# Fitting a minibinder to YlbF/YmcA

The site on this target mixes nonpolar and aromatic side chains with acids and bases, mostly on helices. The chemical problem is to cover the greasy parts without crowding them or leaving charges poorly partnered. The target is the Bacillota control of competence regulator ComK, YlbF/YmcA, or possibly one domain of it, and the binder has 87 residues. All structures and binding outcomes here are computed, not measured.

Target: MDINKKALELANSIKSSDEFKLMKKSKSQLDKNKNLKRQLDNYIDKKNKLYSNNRIEDASSKLVELNKEYQEFFNLPLVSSYMKSTRDFNNLMEKVYKSIEKELLK

Starting binder: SEEIFAAVVLAIKRKKDPKEVRDIVRSVGRAAGASPERTEKYVSIVERALSDEDASPNEQIRIVYRRMKRAGDDVDEDEFEILLLFL

Each round makes replacements in the best binder so far, called the reference.

## Round 1: D to K at position 78, E to M at position 81

Problem: What follows when helix 5 gives up two acids?

Solution: Predicted affinity rises, and both replacements are kept. Binder D78 has no steady contact, whereas K78 hydrogen-bonds to target S80. Binder E81 only grazes target R87, but M81 packs against target M83, K84 and R87. Methionine plausibly suits their nonpolar stretches, though neither replacement is tested alone.

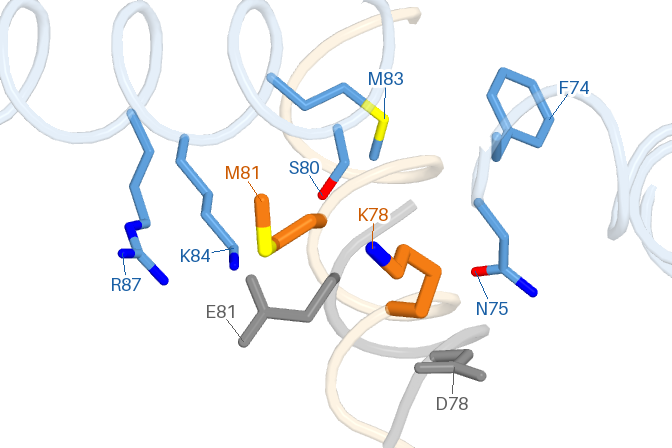
D to K at position 78 and E to M at position 81 near target S80, M83, K84 and R87, with old side chains gray, new ones orange and target residues blue. Throughout, dashed lines are the polar contacts of just the one model drawn; the text follows the consensus of the predictions, so the two can differ.

## Round 2: A to K at position 31

Problem: How does a lysine fare here on helix 2?

Solution: The modelled interaction gets stronger, so K31 joins the reference. Alanine has no lasting contact, while the long, positive lysine forms a salt bridge with target D58, the likely source of the gain.

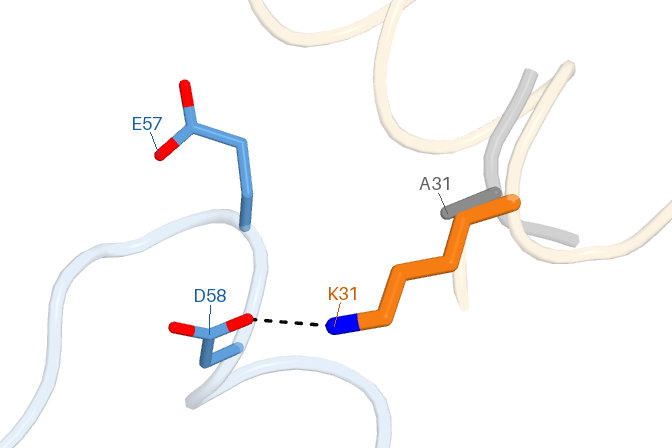
A to K at position 31, with target E57 and D58.

## Round 3: A to L at position 7, R to K at position 14

Problem: What do a larger hydrophobe and a different base do to helix 1?

Solution: Computed binding goes down sharply, and the reference stands. In the reference, binder A7 brushes target I56 and S60, while R14 hydrogen-bonds to the target Y51 backbone and packs against Y51 and I56. The variant has no reliable pose, so crowding by leucine and loss of arginine's bonding geometry remain guesses.

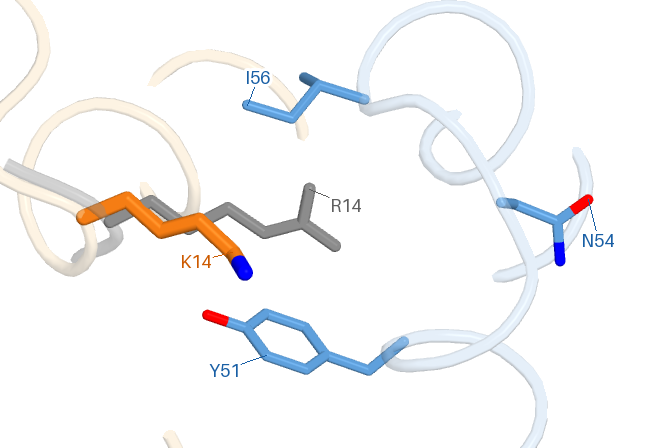
R to K at position 14, laid onto the reference pose, with target Y51, N54 and I56.

## Round 4: E to N at position 3, V to K at position 28

Problem: What happens when helix 1 loses an acid and helix 2 gains a base?

Solution: Predicted affinity is about level, and neither is kept. Binder K28 retains valine's packing on target E57 and adds hydrogen bonds to its backbone and to target S60 and S61. However, binder N3 loosens from target S61, and binder K31 loses its salt bridge. Gains and losses may cancel.

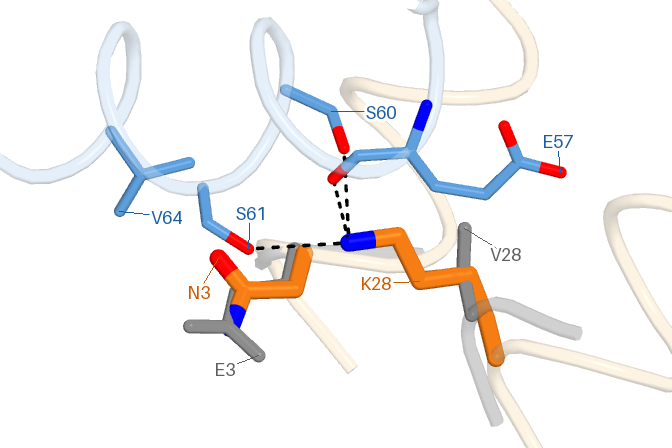
E to N at position 3 and V to K at position 28, with target E57, S60, S61 and V64.

## Round 5: E to I at position 2, R to Q at position 14

Problem: How does helix 1 respond to shedding two charges?

Solution: The modelled interaction gets weaker, so both are dropped. Binder I2 packs on target V64, as glutamate does. Binder Q14 still touches target I56 but loses arginine's hydrogen bond and packing with target Y51. The shorter side chain is a plausible, unisolated cause.

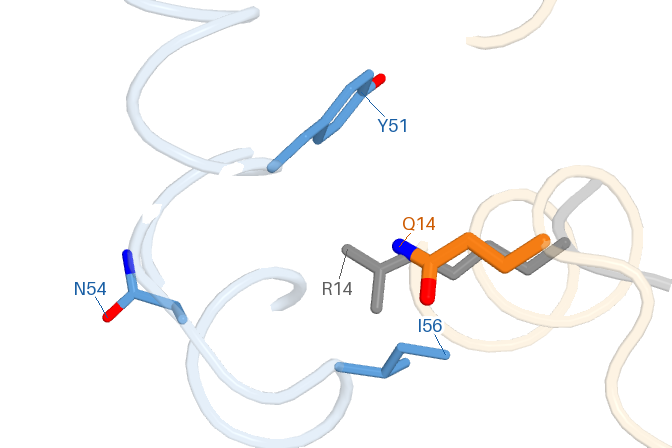
R to Q at position 14, with target Y51, N54 and I56.

## Round 6: L to I at position 10

Problem: Does swapping isomers on helix 1 matter?

Solution: The variant is superior by the score and becomes the reference. Both side chains pack against target Y51, I56, A59 and S60, so the contacts do not explain the gain. Isoleucine's earlier branching may fit this mostly nonpolar patch more snugly.

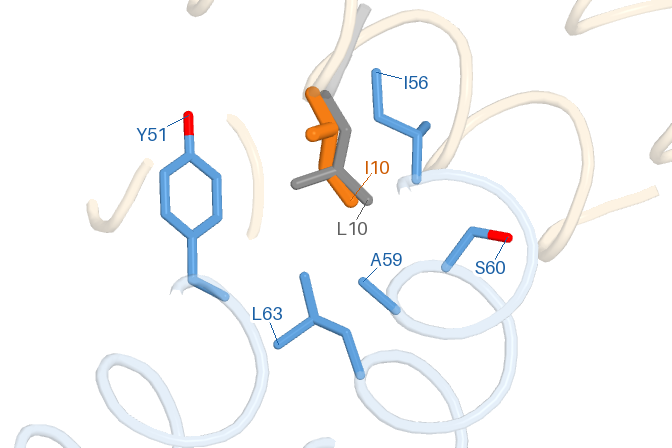
L to I at position 10, with target Y51, I56, A59 and S60.

## Round 7: S to T at position 56

Problem: What does an extra methyl do in this binder loop?

Solution: Computed binding hardly moves, and serine stays. Either residue only skims target E94, so the methyl probably has little to engage.

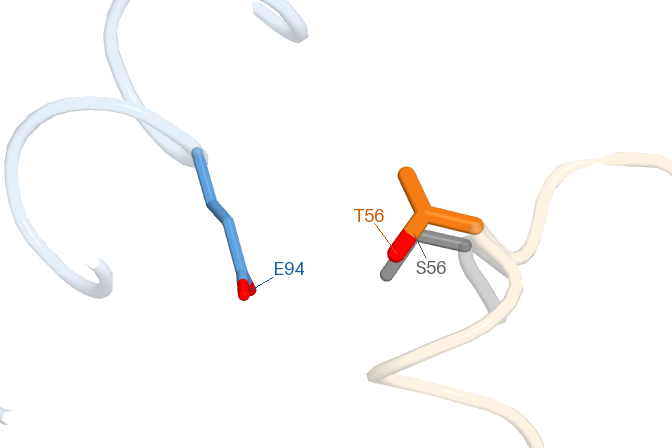
S to T at position 56, with target E94.

## Round 8: V to D at position 28

Problem: How does an acid fare here on helix 2?

Solution: Predicted affinity falls steeply, and valine stays. Binder V28 rests on target E57, whereas the aspartate variant yields no dependable pose. Repulsion from target E57 and D58 is a reasonable inference, consistent with lysine being tolerated in round 4.

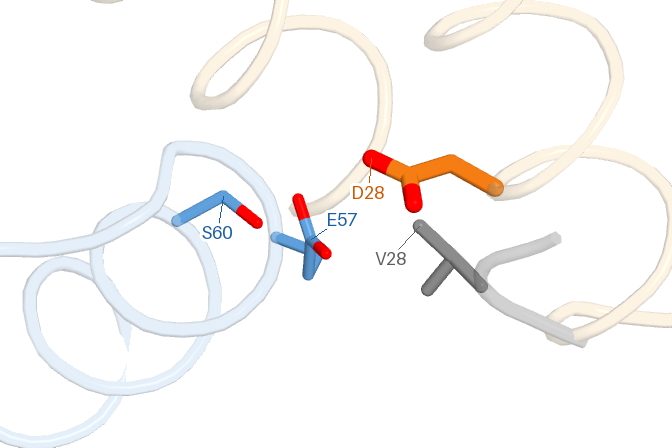
V to D at position 28, with target E57 and S60.

## Round 9: I to W at position 82

Problem: What does a large aromatic do on helix 5?

Solution: Predicted affinity is far lower, leaving the reference unchanged. Binder I82 packs on target F74, and W82 also reaches target L40, Y43, V79 and M83. Yet binder F86 loses target F74 while gaining K47, and binder L87 loses target L63. The bulky ring may displace well-seated neighbors.

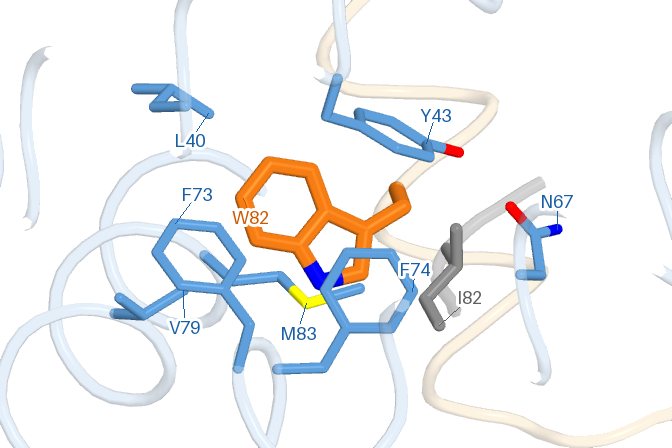
I to W at position 82, with target L40, Y43, F74, V79 and M83.

## Round 10: A to T at position 6, L to V at position 85

Problem: What comes of beta-branched residues on helices 1 and 5?

Solution: Computed binding goes up, and both carry forward. Binder T6 extends alanine's packing on target S60 to L63 and V64. Binder V85 keeps leucine's contacts with target M83, T86 and R87, and binder M81 gains packing on target K84. Either replacement could be responsible.

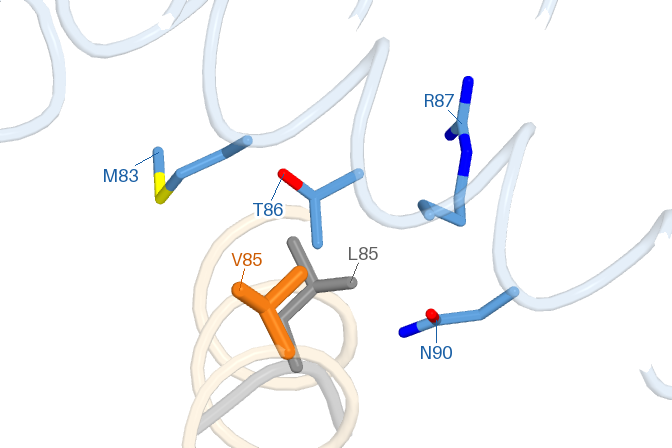
L to V at position 85, with target M83, T86 and R87.

## Round 11: N to S at position 58

Problem: How does a smaller polar residue fare on helix 4?

Solution: The variant is inferior by the score, so asparagine stays. Both residues hydrogen-bond to target E94. Serine adds a backbone hydrogen bond, and binder K13 gains a salt bridge to the same glutamate. These contacts leave the decline unexplained.

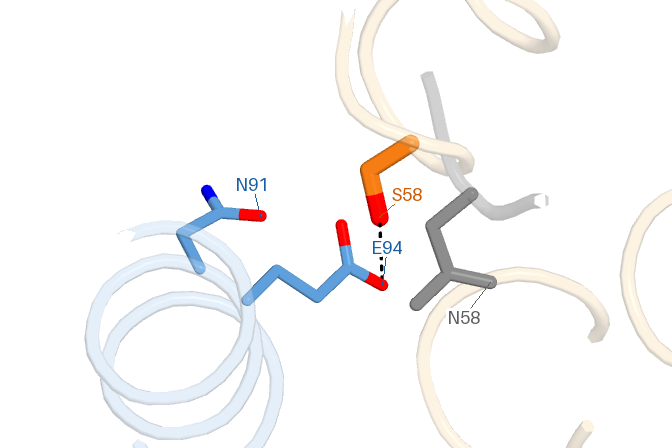
N to S at position 58, with target N91 and E94.

## Round 12: A to F at position 7, M to W at position 81

Problem: What do new rings on helices 1 and 5 bring?

Solution: The modelled interaction gets much weaker, and neither is kept. Binder F7 packs on target I56, which alanine only brushes, but binder R14 and I24 lose that residue. Binder W81 retains target R87 while giving up methionine's contacts with M83 and K84. Either ring may be too bulky.

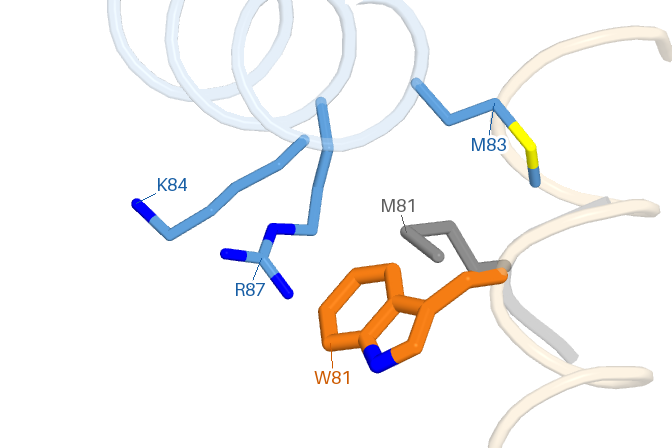
M to W at position 81, with target M83, K84 and R87.

## Round 13: E to L at position 2, E to K at position 53

Problem: What happens when helix 1 and a loop each lose an acid?

Solution: Predicted affinity is higher, and both enter the reference. Binder L2 packs on target V64, which E2 by now only grazes, and binder E3 and A7 gain backbone hydrogen bonds to target S60. Binder position 53 has no steady contact either way. Leucine suits a valine partner, but the changed charge could also contribute.

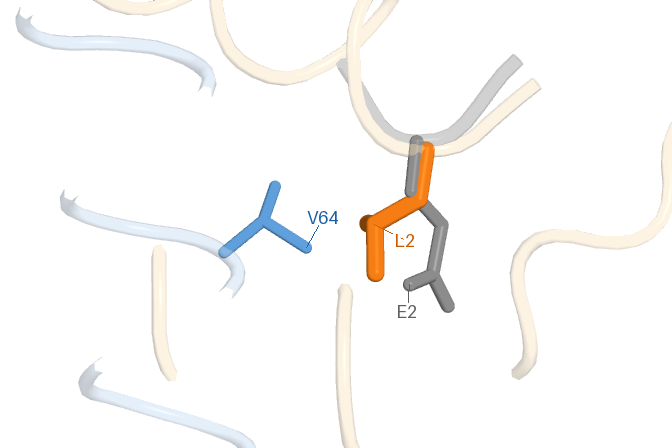
E to L at position 2, with target V64.

## Round 14: E to W at position 59

Problem: How does an aromatic compare with an acid on helix 4?

Solution: Predicted affinity falls a long way, so glutamate stays. Binder E59 forms a salt bridge with target K98, which tryptophan scarcely reaches. Backbone hydrogen bonds from binder D54 to target K98, and from binder E3 and A7 to target S60, also vanish. The charge pair probably helps seat the binder.

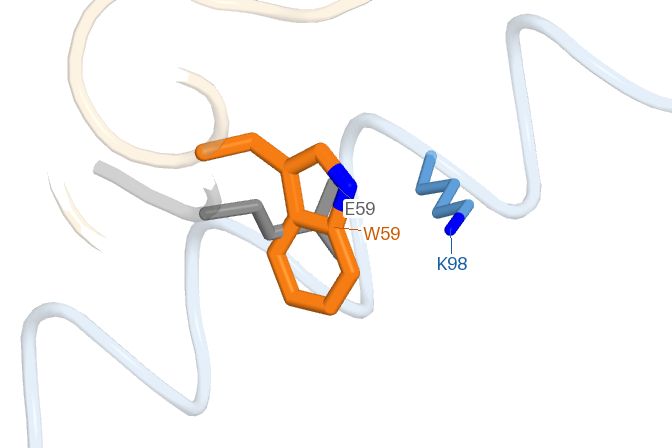
E to W at position 59, with target K98.

## Round 15: A to L at position 55

Problem: What does a larger hydrophobe do in this binder loop?

Solution: The modelled interaction is essentially unchanged, and alanine stays. Both side chains make only glancing contact with target K98, suggesting that leucine finds little to bury.

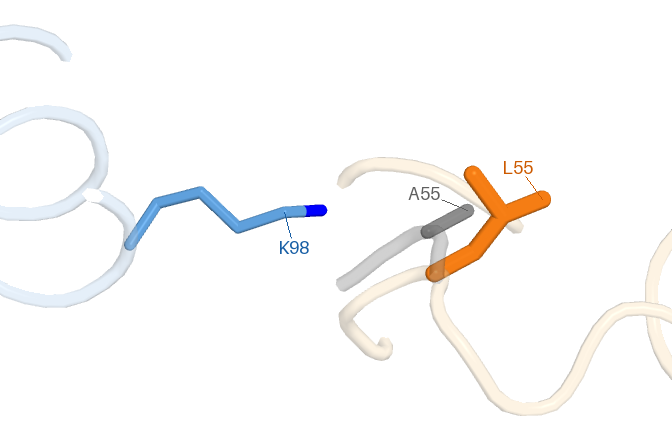
A to L at position 55, with target K98.

## Round 16: T to V at position 6, F to M at position 86

Problem: What follows from removing a hydroxyl on helix 1 and a ring on helix 5?

Solution: Computed binding goes down, and both are discarded. Binder V6 keeps threonine's packing partners, though the nearby backbone bonds to target S60 disappear. Binder M86 retains target Y43, I44, K47 and M83 but loses phenylalanine's contacts with L40 and F74. A less filled pocket is plausible, though the replacements are not separated.

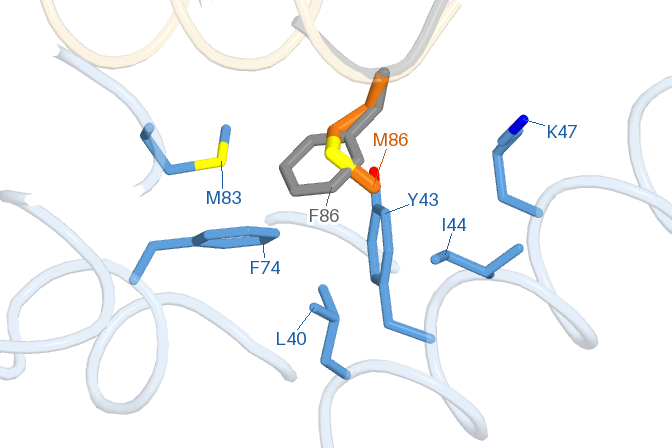
F to M at position 86, with target L40, Y43, I44, K47, F74 and M83.

## What the target wants

The best design comes from round 13. Its predicted affinity is far higher than the starting binder's, and its interface is modelled with confidence.

Final binder: SLEIFTAVVIAIKRKKDPKEVRDIVRSVGRKAGASPERTEKYVSIVERALSDKDASPNEQIRIVYRRMKRAGDDVDEKEFMILLVFL

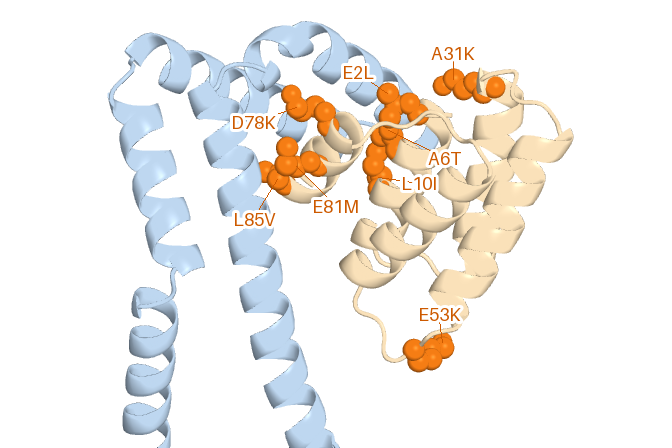
The final complex, with the target pale blue, the binder pale orange and side chains that differ from the start as orange spheres.

The predictions favor two closely fitted, largely nonpolar patches. On helix 1, binder L2, T6 and I10 cover the target surface from V64 to Y51, with a small A7 between them and a long, hydrogen-bonding R14 beyond. On helix 5, aliphatic M81, I82 and V85 gather around target M83, while aromatic F86 spans target L40, Y43, I44 and F74. Some of these preferences rest only on paired replacements.

Around these patches, the predictions favor complementary polar groups: binder K31 opposite target D58, binder E59 opposite target K98, and binder N58 beside target E94. They disfavor an acid at binder position 28, tryptophan at 59 or 82 and, less certainly, bulk at 7 or 81. The larger residues tried at binder loop positions 55 and 56 bring no computed benefit.